Minibinder variants against Gordonia gamma-glutamylcyclotransferase

The binder covers a patch of helices and loops on gamma-glutamylcyclotransferase from Gordonia. The surface is largely polar, with serines, threonines and charged side chains, and includes a loop that presents an arginine and a tyrosine. All structures and binding changes described here are computed predictions, not experimental observations.

Target sequence: MSDVDGELTRPSDTAGRHLVVAVGSNASPEVMRTKLARVATGEPGPPMARVTVSHLAVGHSAHVSARGYIPAAPYHAPEATLHAVGAWLTDAEATMLDHTEPNYRRMELSARDHPGIHDTAASFWVYVSLHGVLADPDADPVPLGTQAEIFDWLGTRIADHALRGPTTEVCRRLADPRVGARVSASMRSAGLSRPATLPLPDLETGSAPR

The starting design, a helical minibinder of 75 residues: MTEDEKDILKYIKEEAKLAKSPEDLADLAIEVISILAGPATKAMKKELEKTRKEAAKKFGENSALAQTLKFLASS

Predicted starting complex, target first:
């Protein structure tokens, strides 16, 4: 039982579980066990396995996290294939995970619109940033990189002293809520936030927004 | 190790010194996974394993930080 908690093993039975495609720290089985409060109880984490998802890529959320880093965020990328880790969560587990993701909304994406997770789900969930993804105006989003890379990218576009210097000093400054909020606001005012464009809009329908 | 990897490793160690609760360690583990995108150099993986051992000694083998460092160091 416990020896398989960290392994990526595709489940044979997904009854009562829904696939969540992880684009950041949730791809780690140990982080997932921690967020679901399974470490102290000794319970195994949810089933997790490698998946591929077409028309998705990962960039940076257009916000500063409470801990002073620039987190990952998915976006629609028509020519991309994302290699990621999926986790099959119950409704209760997804609710617990939602509480750890206040800057994201759990969204349902169609396997029809995002093939590569065929025979395992008709739809899946992904956490989409409430803040959008970082990009230059009229450009594609910046691909997920290191914190040093994204701090440098921001620093050449936002005239804020908090973004200067070694990565550790920048993270420490940005972890101050006033500084983090100021830099997050600067991303918006500088036009560096683009919508994730997820879920994909319904084509030629009169349906209510999802 | 790249200079960026050295800086990140130093940051992990500094933040681990400040952690006072299991919640602090869980938050740090999430941050570490997020910061260390993509494959690490062989030298960095060796340093992550050393840091895992330190974290395990200080916080326990089953702490979120120790387990996350174990995941990152193995590949």

Each mutant is made from, and compared with, the best design so far, called the baseline.

A26F/D27L enlarges the nonpolar surface of binder helix 2, where Ala26 grazes target Thr34 and Asp27 grazes target Arg67. In the model, the binder appears to bind about as tightly as before, and the baseline stays. Phe26 now rests against target Thr34 and Lys35, and Leu27 against Arg67, but the added contact brings no evident gain.

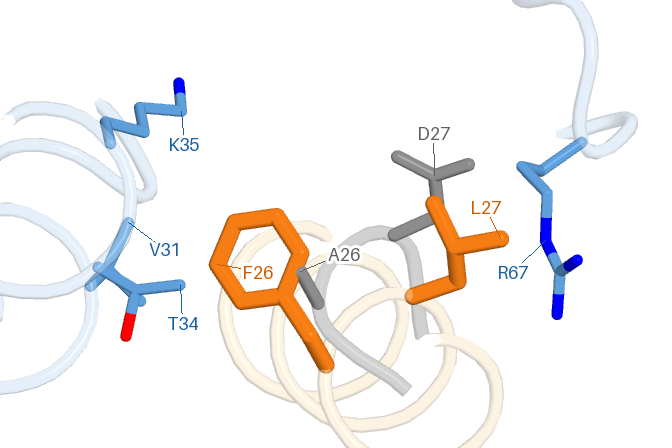
A26F/D27L beside target Val31, Thr34, Lys35 and Arg67, with old side chains gray, new ones orange and target residues blue. Here and below, any dashes link polar atoms that lie close in one sampled model; the text follows the consensus of the predictions, so the two can differ.

D7E/I33R alters binder Asp7, which skims target Pro166 and Thr168, and Ile33, which lies against target Ser25 and Ser28. This mutant is expected to bind less tightly. It has no reliable modelled pose, though a long, charged arginine may fit the isoleucine's site poorly.

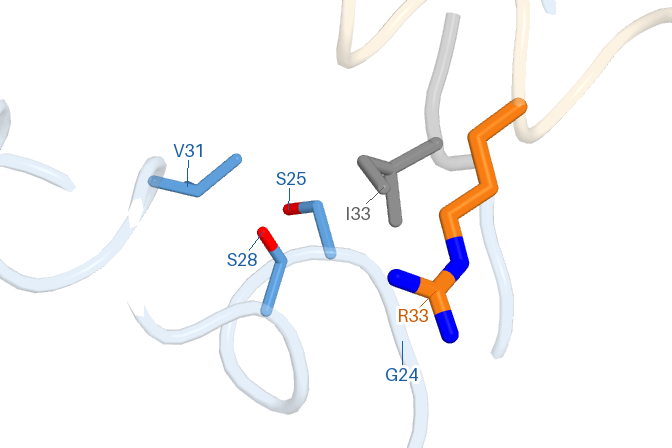
I33R with target Gly24, Ser25, Ser28 and Val31.

I30S puts a small polar residue in place of binder Ile30, which contacts target Ser25 and Lys35 from helix 2. In a word, the prediction is worse. The serine cannot be placed with confidence; lost nonpolar contact is a plausible cost on this baseline.

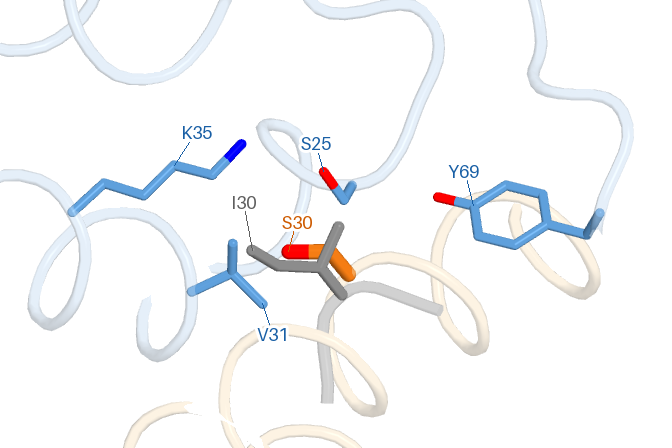
I30S with target Ser25, Val31, Lys35 and Tyr69.

Y11Q/I30A shortens the same isoleucine and replaces binder Tyr11, which leans on target Thr168 from helix 1. The mutant looks like a step backward in predicted binding. Its pose is uncertain, and since both changes remove bulk from the interface, either could be responsible.

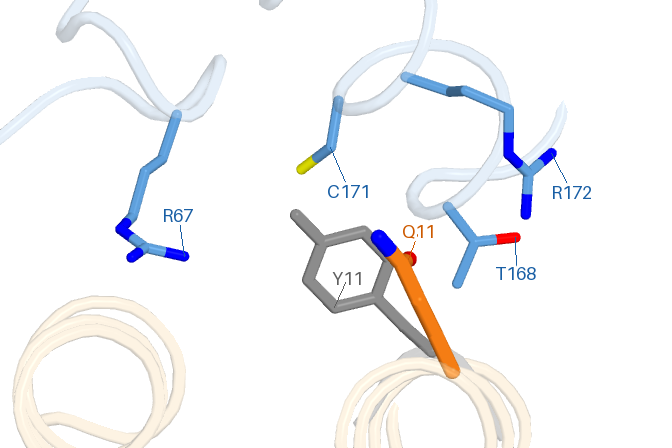
Y11Q with target Arg67, Thr168, Cys171 and Arg172.

D7H/F71I changes the binder's lightly engaged Asp7 along with Phe71, whose ring meets target Ser28 and Pro29 from helix 4. Predicted binding goes down. There is no dependable structure to show which change matters.

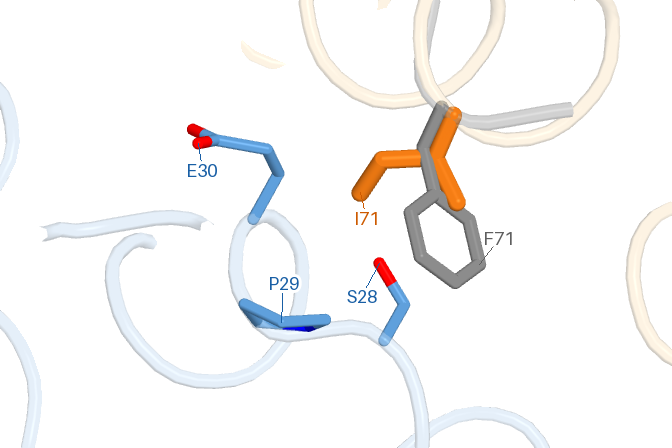
F71I, laid onto the earlier design's pose, with target Ser28, Pro29 and Glu30.

F71M alone swaps that ring for a flexible nonpolar chain. The modelled binder appears to hold the target about as tightly, so the starting design remains the baseline. The methionine's contacts are unresolved, but the result suggests that position 71 need not be aromatic.

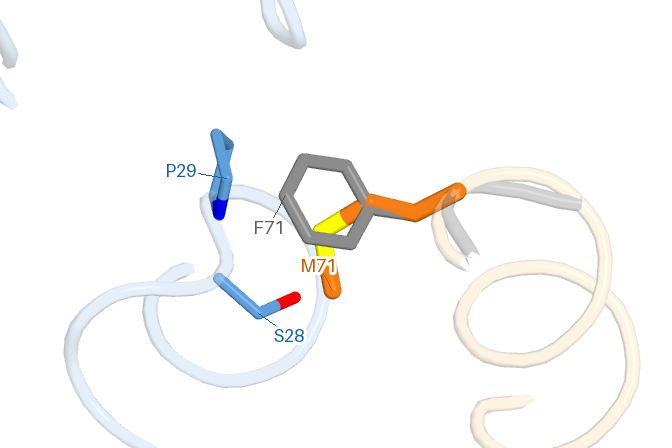
F71M, laid onto the earlier design's pose, with target Ser28 and Pro29.

A29F/I33H introduces rings at binder Ala29, which has no steady target contact, and Ile33, which sits on target Ser25 and Ser28. Binding is expected to weaken, and no trustworthy pose emerges. Both mutants that replace Ile33 fare worse, hinting that an aliphatic side chain suits this spot, although neither changes it alone.

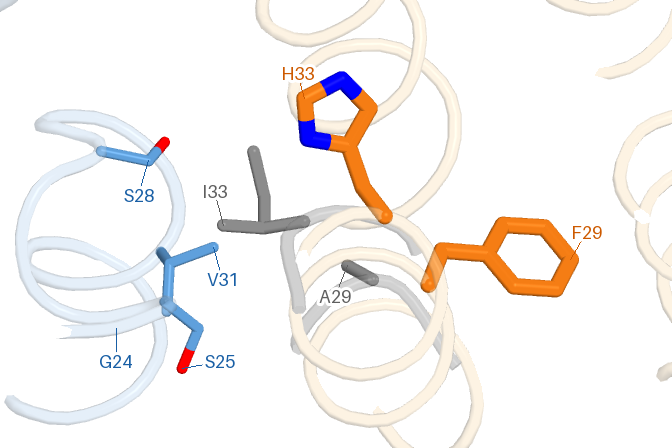
A29F/I33H, laid onto the earlier design's pose, with target Gly24, Ser25, Ser28 and Val31.

E31W replaces binder Glu31 in helix 2, which lies against target Arg67 and Tyr69 and forms a salt bridge with the arginine. In short, the prediction is far better, and this mutant becomes the baseline. Trp31 keeps both neighbors and reaches target Thr168 and Cys171, while binder Ile35 gains contact with Tyr69. The broad indole probably buries enough surface to outweigh the lost charge pair.

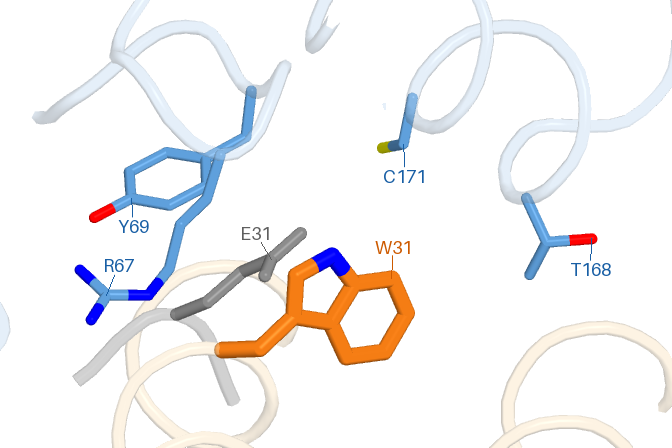
E31W with target Arg67, Tyr69, Thr168 and Cys171.

S34E lengthens binder Ser34, which touches target Tyr69 and hydrogen-bonds to it. The computed result looks like a wash, and the change is not kept. Glu34 contacts target Gly24, Ser25 and Tyr69 and bonds to the backbone and side chain of Ser25. Those bonds may only repay the lost one and the cost of taking a carboxylate out of water.

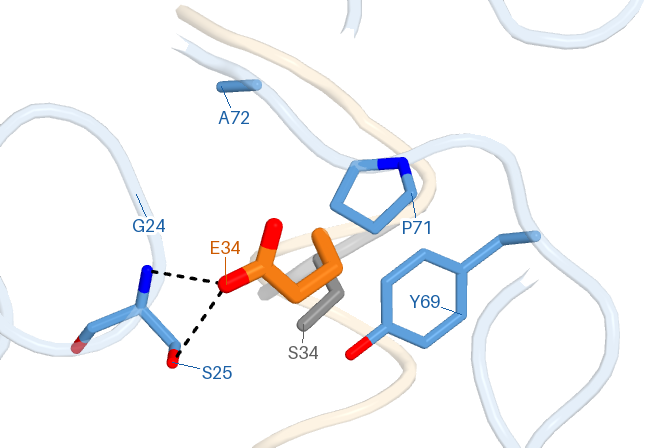
S34E with target Gly24, Ser25, Tyr69, Pro71 and Ala72.

I30S/S34E pairs that glutamate with a serine in place of binder Ile30, which in this baseline rests on target Val31. Predicted binding drops. Glu34 hydrogen-bonds to target Ser25 and Tyr69, but Ser30 only brushes target Val31 and Thr34. Because S34E alone is neutral, the lost isoleucine packing is the likelier cause here.

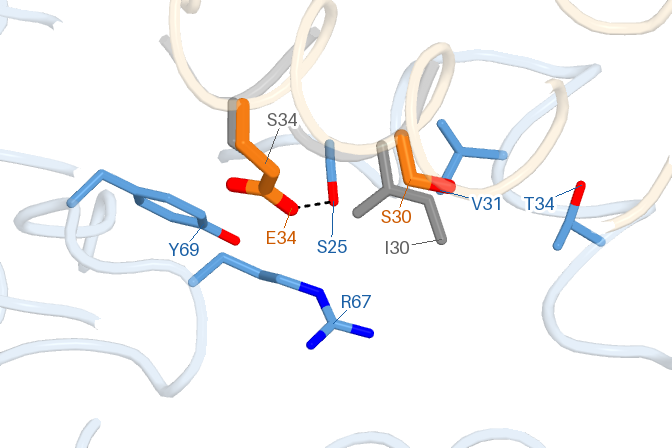
I30S/S34E with target Ser25, Val31, Thr34, Arg67 and Tyr69.

W31Q/P39K replaces the tryptophan spanning target Arg67, Tyr69, Thr168 and Cys171, and also binder Pro39, a loop residue with no lasting target contact. The binder appears to bind more tightly in the model, and both changes enter the baseline. Gln31 stays against Arg67 and Tyr69 and hydrogen-bonds to the arginine's backbone and side chain. Lys39 meets target Thr146 and forms a salt bridge with Glu149.

Elsewhere, binder Ala26, Leu28 and Ile30 gain contact with target Thr34, Arg67 and Ser25 respectively, while binder Asp7 loses its packing and hydrogen bonds with Thr168. Well-matched polar partners may more than replace the indole's bulk, but the credit cannot be divided between the two changes.

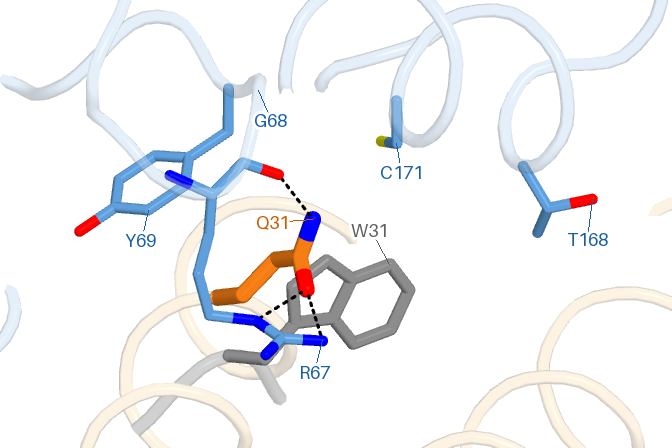
W31Q with target Arg67, Gly68, Tyr69, Thr168 and Cys171.

I35T/A64S adds two hydroxyls. Binder Ile35 lies against target Gln147 and Cys171 and shares a backbone-to-backbone hydrogen bond with Gln147, while binder Ala64 just reaches target Glu30 and Thr34. The mutant is expected to bind far less tightly, and its pose is undetermined. Ile35 has more contact to lose, making it the stronger suspect.

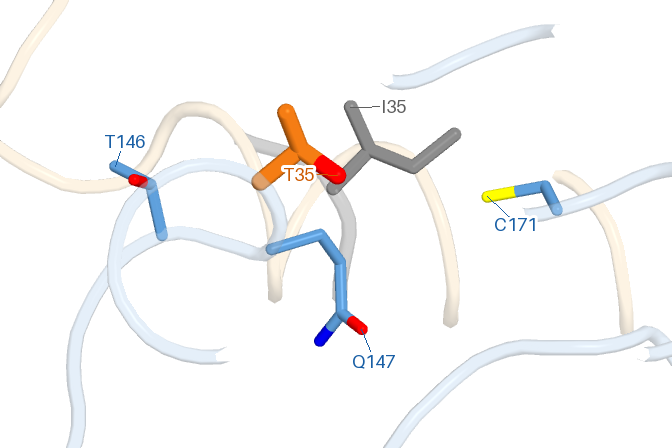
I35T with target Thr146, Gln147 and Cys171.

K39H/T68Y exchanges the binder lysine that engages target Thr146 and Glu149, and enlarges binder Thr68, which grazes target Ser28, Glu30 and Val31. Put briefly, the prediction is far worse. His39 finds no steady partner, and Tyr68 only skims Val31. Binder Gln31 gains contact with target Cys171, but hydrogen bonds from binder Asp4 to target Thr167 and from binder Ile35 to target Gln147 disappear. Losing these along with the salt bridge probably accounts for the drop.

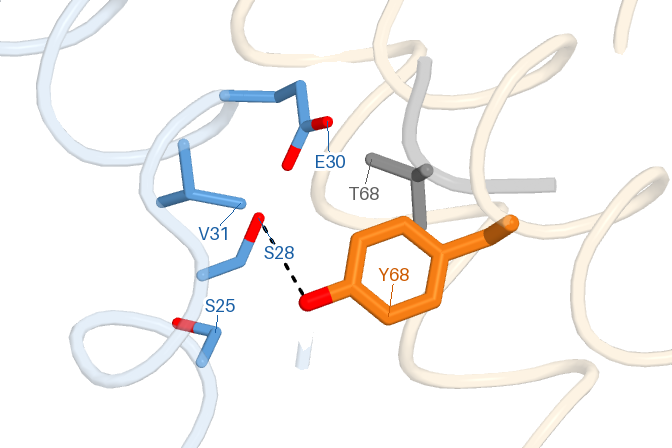
T68Y with target Ser25, Ser28, Glu30 and Val31.

I30S/F71I changes binder Ile30, now against target Ser25 and Val31, and Phe71, now only in slight contact with target Ser28 and Glu30. The mutant looks like an improvement in predicted binding and becomes the baseline. Ser30 hydrogen-bonds to Ser25, and Ile71 meets target Val4. Binder Ala64 settles on target Glu30, while binder Ile35 leaves Cys171.

Both changes occur in mutants that fare worse on earlier baselines. With Gln31 and Lys39 present, the binder may sit differently enough for the smaller residues to find partners, though neither is tested alone in this setting.

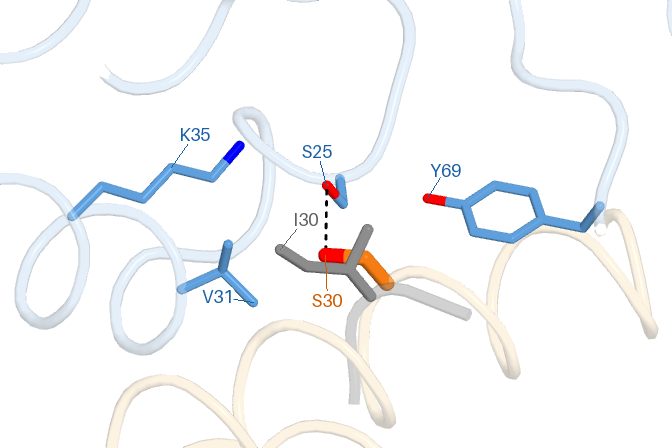
I30S with target Ser25, Val31, Lys35 and Tyr69.

D4L/D7T removes two charges from binder helix 1. Asp4 hydrogen-bonds to the backbone and side chain of target Thr167, and Asp7 brushes target Pro166 and Thr168. Predicted binding falls sharply. No pose is reliable, but a leucine side chain cannot make the bonds of Asp4, which may explain much of the loss.

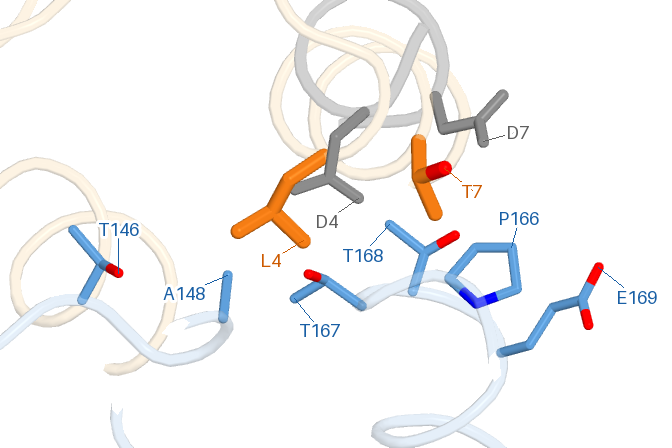
D4L/D7T, laid onto the earlier design's pose, with target residues including Pro166, Thr167 and Thr168.

K39N/A64Y replaces binder Lys39, the partner of target Thr146 and Glu149, and Ala64, which rests on target Glu30. The modelled binder appears to bind less tightly. Asn39 hardly reaches Thr146, and Tyr64 has no steady contact. Binder Glu23 gains a salt bridge with target Arg38, and binder Ile35 regains Cys171, but the hydrogen bonds to target Thr167 and the Gln147 backbone are lost. The missing lysine charge is a likely contributor, though the bulky tyrosine could also shift the binder.

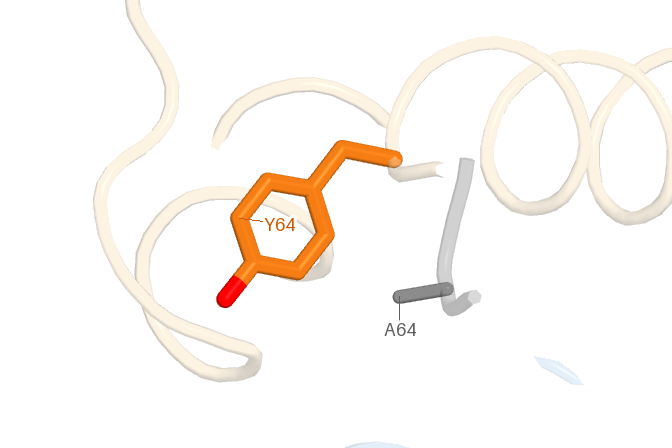
A64Y, with the old binder laid onto the new pose and no target residue close enough to be drawn.

I8L/Q31I alters binder Ile8, which grazes target Thr168, and Gln31, which hydrogen-bonds to target Arg67 and touches Tyr69. The mutant is expected to bind far less tightly. Leu8 remains marginal, and Ile31 keeps both neighbors without the hydrogen bonds. Binder Asp24 and Asp27 form salt bridges with Arg67 as binder Leu28 loses contact with it, and binder Ile35 meets target Thr167 as Asp4 loses its bonds there. Isoleucine probably falls short because it offers neither glutamine's hydrogen bonds nor tryptophan's reach.

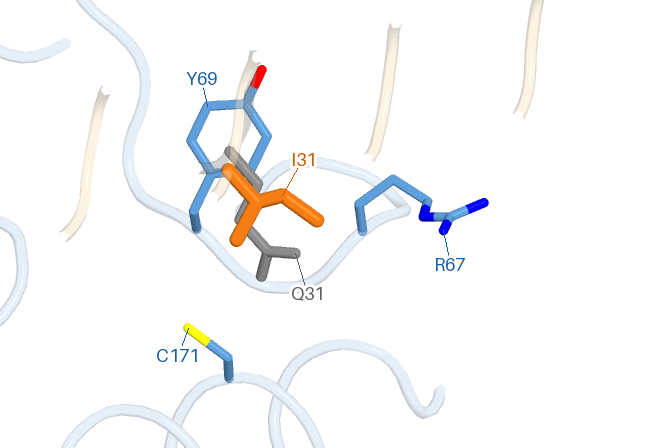
Q31I with target Arg67, Tyr69 and Cys171.

The best design overall carries I30S/E31Q/P39K/F71I relative to the start. It is predicted to bind far better than the starting design, and its interface is modelled with confidence.

Its sequence: MTEDEKDILKYIKEEAKLAKSPEDLADLASQVISILAGKATKAMKKELEKTRKEAAKKFGENSALAQTLKILASS

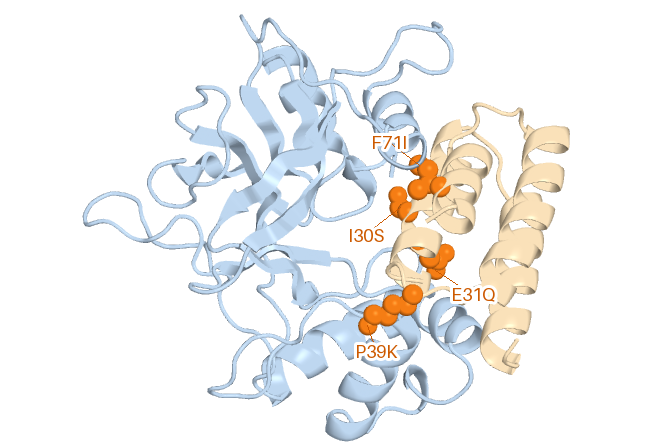
The final complex, with the target pale blue, the binder pale orange and side chains that differ from the start as orange spheres.

The predictions favor a binder whose helix 2 engages target Arg67 and Tyr69 through position 31. Tryptophan does much better there than glutamate, and a hydrogen-bonding glutamine does better still when accompanied by Lys39, whose positive charge pairs with target Glu149. They also favor keeping binder Asp4 to bond with target Thr167, Ile35 against target Gln147 and Ile33 against target Ser25, although that evidence comes from paired changes. In the final model, binder Tyr11, Glu14 and Glu15 add polar contacts around target Arg67 and Arg172.

Binder positions 30 and 71 depend on context: isoleucine is preferred at 30 on the earlier baselines, while Ser30 with Ile71 is preferred alongside Gln31 and Lys39. The predictions disfavor mutants that trade the hydrogen bonds of binder Asp4 or Gln31 for aliphatic side chains, or that give up Lys39 while adding a tyrosine to helix 4. Extra contact alone, as at binder positions 26, 27 and 34, is not expected to tighten binding.